Student: What surface does the binder cover?

Tutor: A mostly helical patch on a bacterial hydrogenase maturation protease, mixing hydrophobic and charged side chains. All structures and binding effects here are computed, so they may be mistaken.

Student: Here is the target: MSGASTAEAPGRGTLPATAGTLVIGLGNPVLGDDGVGWLVVRRADARWAEARRARAPGVDFDLLAVGGLALMERLVGARRAILVDAVLTGLDPAGTVRLLEPGTIPGRDATHLDSPHDVTLRTALELGRTLGAALPDEIAIVTIEAQRVGEFTERLTPAVAAAVPGAVEQVLALLGDR

And the starting binder, where all changes are made: SMTKKELAREVLKEYPFDIVDYTGGGLSEEELIEVMVEVLEDYAEFFKKHPEVPFIEFLKIKKAQQ

Folding the sequences together gives this model.
């Protein structure tokens, strides 16, 4: 368990190897409510930085508009991940924020997430298992029930926009539990 | 759990232009999925030795060996 990184291979191998927490906003910022994860993570990043005298080591923030393979690649090497994602389950009012419990692996049965991101996350986890990738020991998912996705806009619906501060607090609370 | 073909279909959807460039074009969906199953099997072996190399770079390396 040497600390030496093998990240010097061609391509993306220059990213620092950190054994910390990775916070990822998932979604597409120009597809309406599908962008809410990005906004939440940007704000959590800013709030986290303001709460500290300097950026604390071991916590990284990222924004991804990608499929399952790229998500799997980004997760490799992190000890813990917090994912922030829009869902369209139809089971909760728009703007509902939920935390899927720590240690739960999404895509098995927690909820049948009727959203494009459910397949993305399930694909990432299954690829990681198939490849033997070093995925995080813990993956927490903060979900925001969307009202409308797929519309070409950066604007959030009012209910989803109103959910952003609470989702940010949920992310910060998860980070404070370290 | 996802089958090998289901995984291959998702990766094909994620990188459609890169995969078509790899195959040279002209393949049906089923043929592309079969190629992707084989590519992912090769990637799994490659990943064991080079987990820091992204799939897209692996694909370029594999294409260059044709």
């Amino acid at each position: 368990m040497s600390g030496a990184s093998t990240a010097e291979a061609p391509g993306r191998g220059t990213l620092p190897a950190t054994a910390g927490t990775l916070v990822i906003g998932l979604g597409n910022p120009v597809l309406g409510d599908d962008g809410v994860g990005w906004l939440v993570v940007r704000r959590a990043d800013a709030r986290w930085a303001e709460a500290r005298r300097a950026r604390a080591p071991g916590v990284d923030f990222d924004l991804l508009a990608v499929g399952g393979l790229a998500l799997m690649e980004r997760l490799v090497g992190a000890r813990r991940a917090i994912l922030v994602d829009a869902v369209l389950t139809g089971l909760d009012p728009a703007g509902t924020v939920r935390l899927l419990e720590p240690g739960t692996i999404p895509g098995r049965d927690a909820t049948h997430l009727d959203s494009p991101h459910d397949v993305t996350l399930r694909t990432a986890l299954e690829l990681g298992r198939t490849l033997g990738a070093a995925l995080p020991d813990e993956i927490a998912i903060v979900t925001i029930e969307a009202q409308r996705v797929g519309e070409f806009t950066e604007r959030l619906t009012p209910a989803v926009a109103a959910a952003v501060p609470g989702a940010v607090e949920q992310v910060l609370a998860l980070l404070g539990d370290r | 759990s996802m089958t090998k073909k289901e995984l291959a279909r998702e990766v094909l959807k994620e990188y459609p232009f890169d995969i078509v460039d790899y195959t040279g074009g002209g393949l049906s969906e089923e043929e592309l999925i079969e190629v992707m199953v084989e590519v992912l099997e090769d990637y799994a072996e490659f990943f064991k030795k080079h987990p820091e190399v992204p799939f897209i770079e692996f694909l370029k390396i594999k294409k260059a060996q044709q």

Binder Phe47, in helix 3, packs against target Leu131 and Ala133, and loop residue Glu52 against target Ala9. Would Phe47Val with Glu52Asp make binding worse or better?

Tutor: Far worse, in the prediction, with no reliable placement on the target. Valine may be too short to replace the ring, though the changes aren't separated.

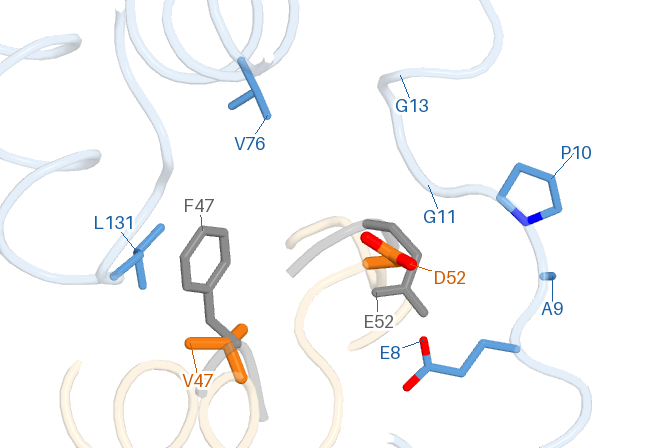
Phe47Val and Glu52Asp near target Ala9 and Leu131, with old side chains gray, new ones orange and target residues blue. These views use one predicted model apiece and draw its polar contacts as dashes; some don't hold up in repeat predictions, and the text doesn't count them.

Student: Pro54, in Glu52's loop, touches target Arg12, while Pro16 and Glu34 lack steady contacts. How do Pro16His, Glu34Lys, Glu52Lys and Pro54Thr affect complex formation?

Tutor: It is predicted to be strongly disfavoured. Lys52 only grazes target Leu15, Thr54 grazes target Glu73, and binder Met2 loses target Thr123. Looser packing may contribute.

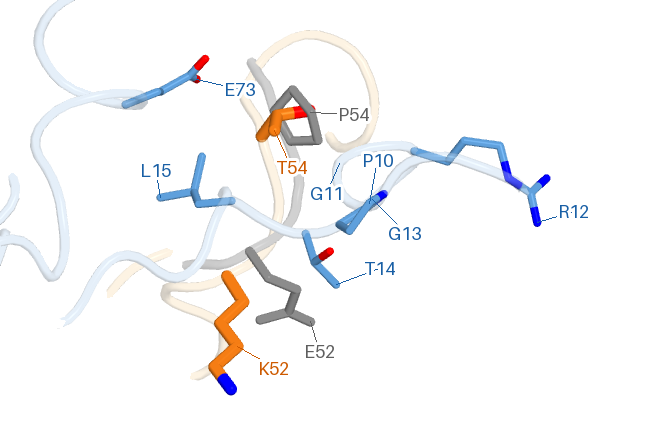
Glu52Lys and Pro54Thr near target Arg12, Leu15 and Glu73.

Student: Val11, in helix 1, sits against target Leu69 and Leu127. Would Val11Met with Phe47Leu loosen the grip?

Tutor: Yes, the predicted grip loosens greatly, leaving no dependable pose. Both replacements are hydrophobic, so shape probably matters too.

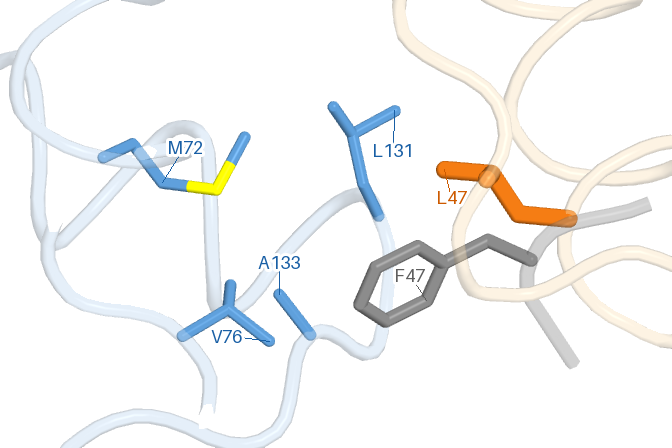
Phe47Leu near target Leu131 and Ala133.

Student: Phe55, in helix 4, packs against target Leu69, and its backbone hydrogen-bonds to target Glu73. Are Glu52Leu and Phe55Tyr better or worse?

Tutor: Much worse, as modelled, with no trustworthy pose. Tyrosine's hydroxyl may suit that hydrophobic contact poorly, but Leu52 could also be responsible.

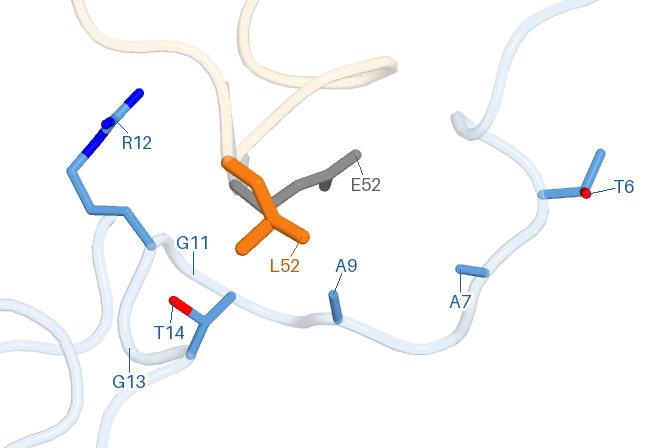
Glu52Leu near target Ala9 and Arg12.

Student: In helix 1, Leu7 touches target Thr123, Glu126 and Leu127, and Glu10 touches target Val119 and Thr123. What do Leu7Asn and Glu10Leu do to the complex?

Tutor: They are predicted to disfavour it heavily, and its arrangement becomes uncertain. Small, polar asparagine probably covers that target helix less well than leucine.

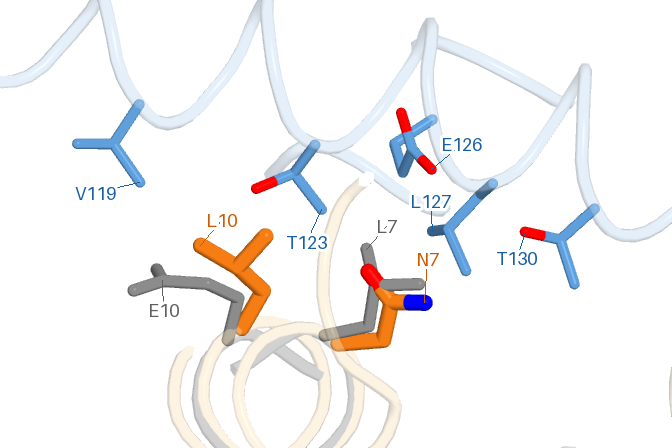
Leu7Asn and Glu10Leu, overlaid on the earlier pose, near target Val119, Thr123 and Leu127.

Student: Would Phe47Ala lose grip, paired with Glu57Asp at a helix 4 position without steady contacts?

Tutor: Yes, a large loss is predicted, with no clear docking. Removing the ring likely leaves a gap beside target Leu131.

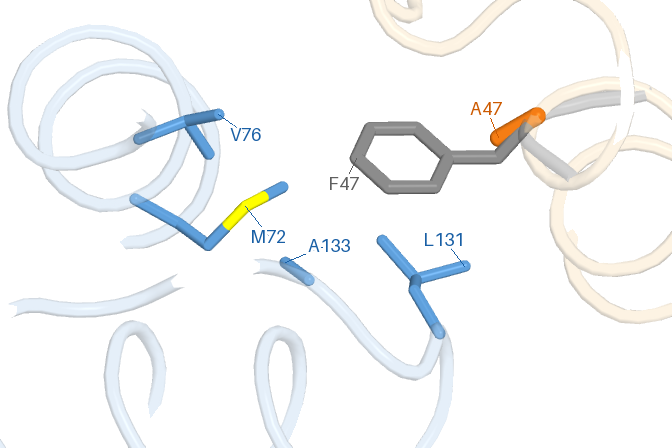
Phe47Ala, overlaid on the earlier pose, near target Leu131 and Ala133.

Student: Glu14, in helix 1, hydrogen-bonds to the target backbone at Gly67, Gly68, Leu69 and Ala70. Tyr43, in helix 3, bonds to target Glu73 and packs against target Leu131. Would Glu14Gln, Tyr43Thr, Phe47Leu and Glu52Asp help or hurt?

Tutor: They are expected to hurt badly, and no convincing pose emerges. Backbone NH groups at the start of a helix welcome a carboxylate, so neutral glutamine may fit poorly, though any of these changes could contribute.

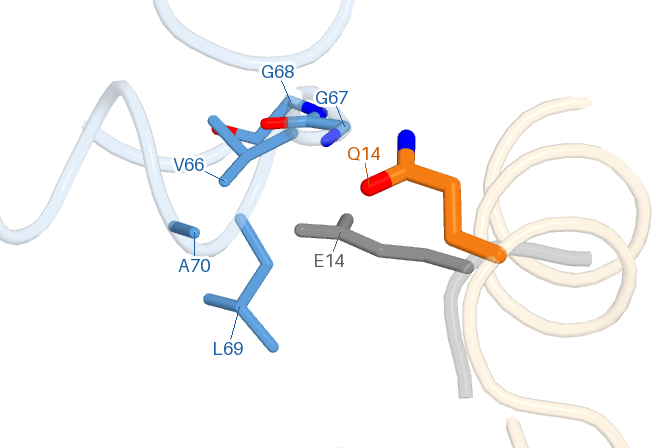
Glu14Gln, overlaid on the earlier pose, near target Gly67 through Ala70.

Student: Do Glu14Asp, Pro16His, Glu52Lys and Pro54Thr, at positions we've met, favour the complex?

Tutor: It is predicted to be disfavoured. Asp14 bonds only to target Gly67, suggesting it has the charge but lacks the reach. Lys52 brushes target residues 13 to 15, Thr54 meets target Gly13 and Glu73, and binder Met2 again loses target Thr123.

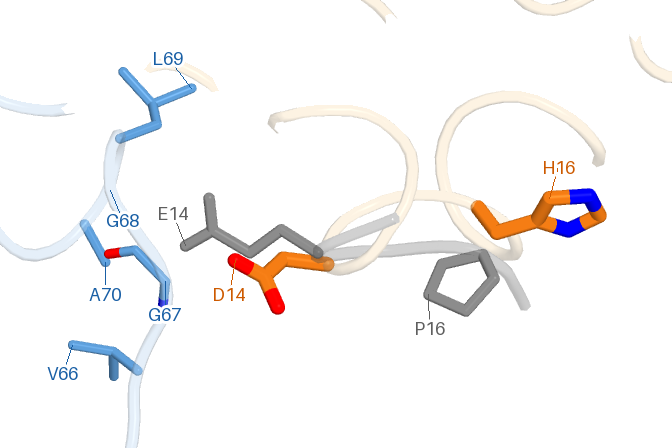
Glu14Asp and Pro16His, with target Val66 through Ala70.

Student: Ser1 just brushes target Glu126. Would Ser1Ile with Glu10Phe weaken the hold?

Tutor: Yes, severely in the model, which finds no secure placement. A bulky ring may fit badly beside target Val119 and Thr123, but its effect isn't isolated.

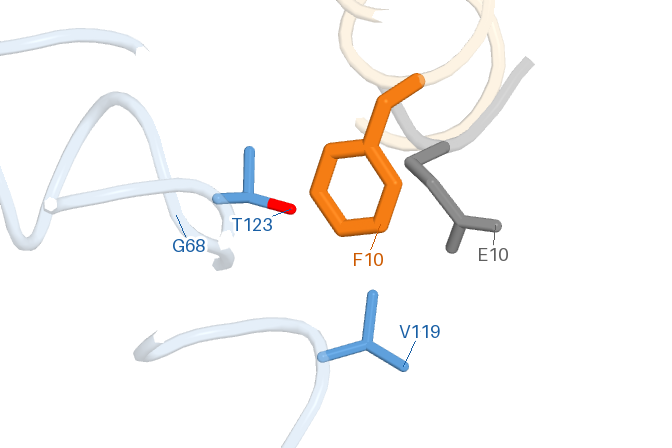
Glu10Phe near target Val119 and Thr123.

Student: Phe46, in helix 3, has no steady target contact, and Glu52 still touches target Ala9. Are Phe46His and Glu52Gln better or worse?

Tutor: Better, by prediction, and this becomes the running best. Gln52 makes a backbone-to-backbone hydrogen bond with target Leu15, which binder Pro54 now also touches. His46 stays out of contact. The loop may settle more comfortably, but neither change alone earns the credit.

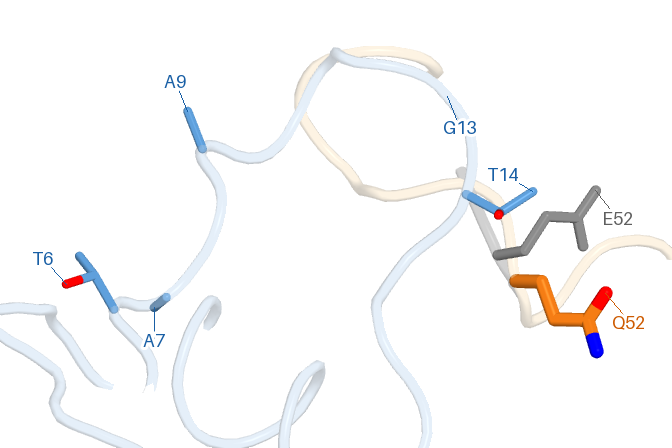
Glu52Gln near target Ala9, Gly13 and Thr14.

Student: In that design, Pro54 touches target Gly13 and Leu15, and Val11 touches target Leu69. How does the complex fare with Glu10Gln, Val11Ile, Pro54Leu and Phe55Tyr?

Tutor: It is computed to be strongly disfavoured, with no settled pose. Added bulk at binder positions 11 and 55 might crowd target Leu69.

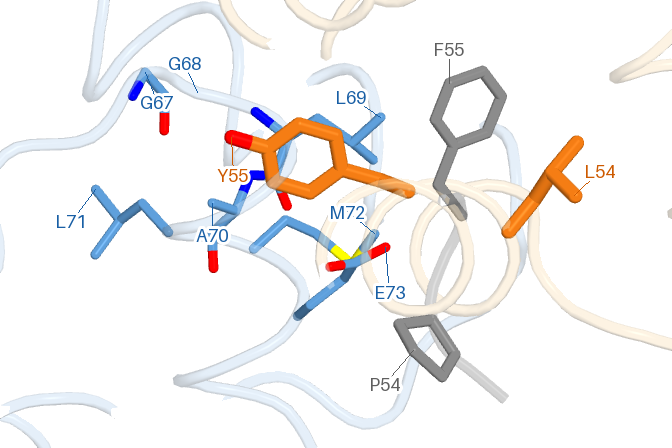
Pro54Leu and Phe55Tyr, overlaid on the earlier pose, near target Leu69 and Glu73.

Student: Would Pro54His loosen the grip alongside Leu27Met, in a loop without steady contacts?

Tutor: Yes, the predicted grip loosens. His54 packs against target Glu73 and binder Ala44 gains target Leu131, but Gln52 loses its backbone bond, which might be the cost.

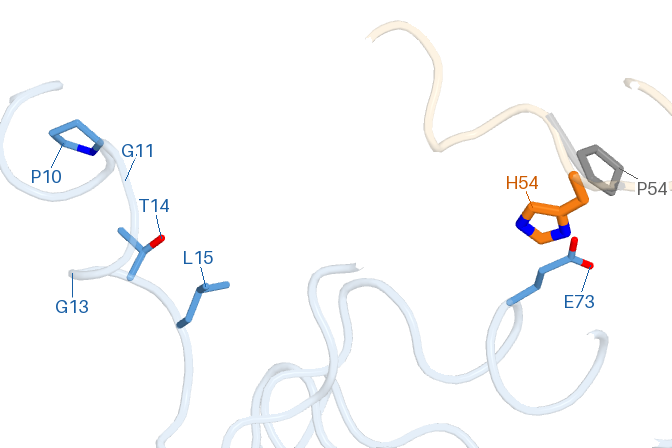
Pro54His near target Gly13, Leu15 and Glu73.

Student: And Pro54His with Pro16Tyr, at that noncontacting position in helix 2: better or worse?

Tutor: Better, as modelled, giving a new running best. His54 again meets target Glu73, Ala44 gains target Leu131, and Val11 regains target Leu127. Glu10 loses target Thr123, and Gln52's bond disappears again, so that loss alone can't explain the previous step. The contrast points to the accompanying changes. Tyr16 makes no steady contact, so it may act through the binder's fold.

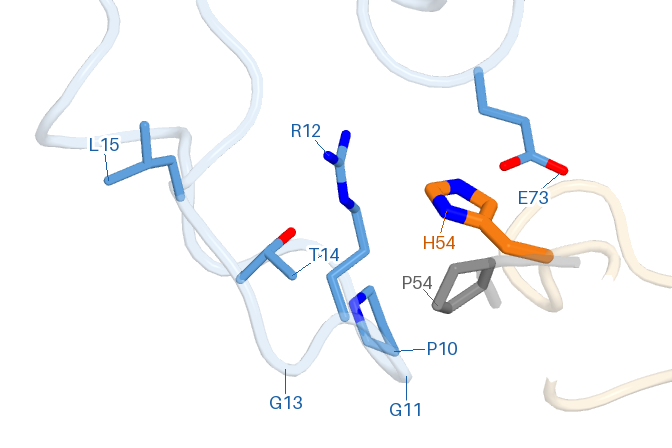
Pro54His near target Arg12, Leu15 and Glu73.

Student: Met2, near the binder's start, now packs against target Glu126. What do Met2Gly, Leu7Phe, Tyr43Phe and Phe47Met mean for complex formation?

Tutor: It is predicted to suffer greatly, with no reliable pose. Phe43 lacks the hydroxyl for bonding to target Glu73, and Gly2 has no side chain to pack, but the blame can't be divided.

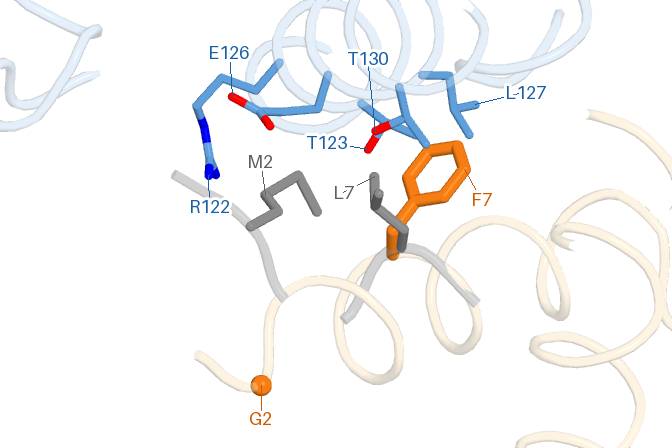
Leu7Phe and Met2Gly, overlaid on the earlier pose, near target Thr123, Glu126 and Leu127.

Student: Lys5Glu, Asp18Gln, Val37Ile and Gln65Glu fall one in each helix, all without steady target contacts. Would the grip slacken?

Tutor: No, it is predicted to tighten, and these changes join the running best. None forms a steady contact, so the interface doesn't explain the gain. Helix stability or overall charge might.

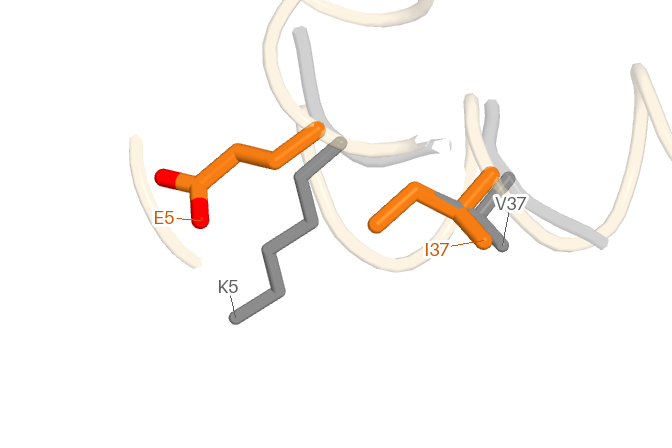
Lys5Glu and Val37Ile, with no target residue close enough to draw.

Student: Met2 now touches target Thr123 and Glu126, and His54 touches target Glu73. Would Met2Leu, Leu7Gln, Phe47Trp and His54Tyr bind better or worse?

Tutor: Far worse, in the prediction, without a credible pose. Glutamine puts a polar group beside target Leu127, and tryptophan may be oversized; either could matter.

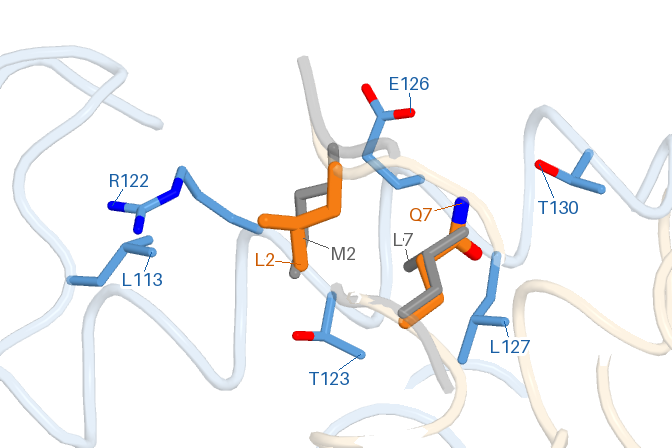
Leu7Gln and Met2Leu, overlaid on the earlier pose, near target Thr123, Glu126 and Leu127.

Student: Ser1 now grazes target Glu126 and Arg129. Is the complex favoured by Ser1Ala, Met2Asn, Glu10Asp and Tyr43Arg?

Tutor: It is predicted to be strongly disfavoured, with no dependable placement. Arginine could in principle pair with target Glu73, but may replace the ring against target Leu131 poorly. The other changes cloud that reading.

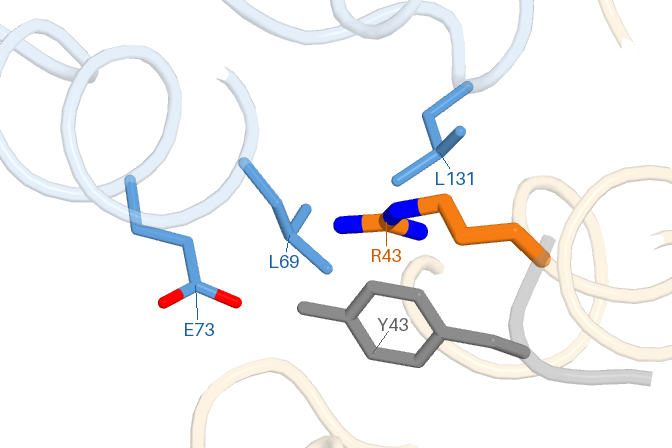
Tyr43Arg, overlaid on the earlier pose, near target Leu69, Glu73 and Leu131.

Student: Gly26, in a loop, and Val35, in helix 3, have no steady target contacts. Would Gly26Lys with Val35Ile lose grip?

Tutor: No, the predicted grip stays about the same, probably because both remain off the interface. They aren't carried forward.

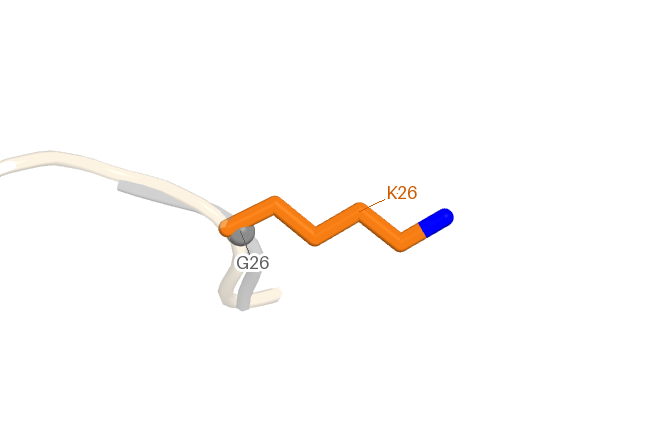
Gly26Lys, with no target residue close enough to draw.

Student: Which design is best overall?

Tutor: The one carrying Lys5Glu, Pro16Tyr, Asp18Gln, Val37Ile, Phe46His, Glu52Gln, Pro54His and Gln65Glu. It is predicted to bind far better than the start, with a confidently modelled interface: SMTKEELAREVLKEYYFQIVDYTGGGLSEEELIEVMIEVLEDYAEHFKKHPQVHFIEFLKIKKAEQ

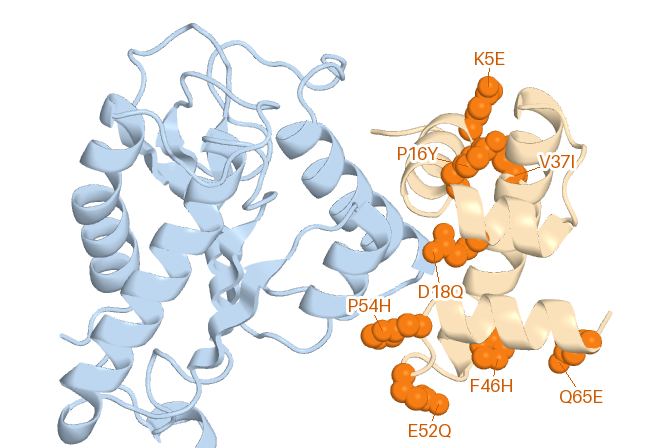
The final complex, with the target pale blue, the binder pale orange and changed side chains as orange spheres.

Student: So what does this target want from a binder?

Tutor: The predictions favour hydrophobic cover for target Leu69, Leu127 and Leu131, supplied by binder Leu7, Val11, Tyr15, Ala44, Phe47 and Phe55, with Met2 and Glu10 lying along the helix bearing target Thr123. They favour a long carboxylate at binder position 14 for the target backbone from Gly67 to Ala70, and a hydrogen-bonding aromatic at 43 for target Glu73, which binder His54 and the Phe55 backbone also engage.

They argue against shortening or neutralising Glu14, making Leu7 polar, or replacing Glu10, Val11, Tyr43, Phe47 or Phe55, although changes always came in groups, leaving individual roles inferred. The predicted gains come from changes in the loop holding positions 52 and 54 and away from the interface, with the central contact residues kept.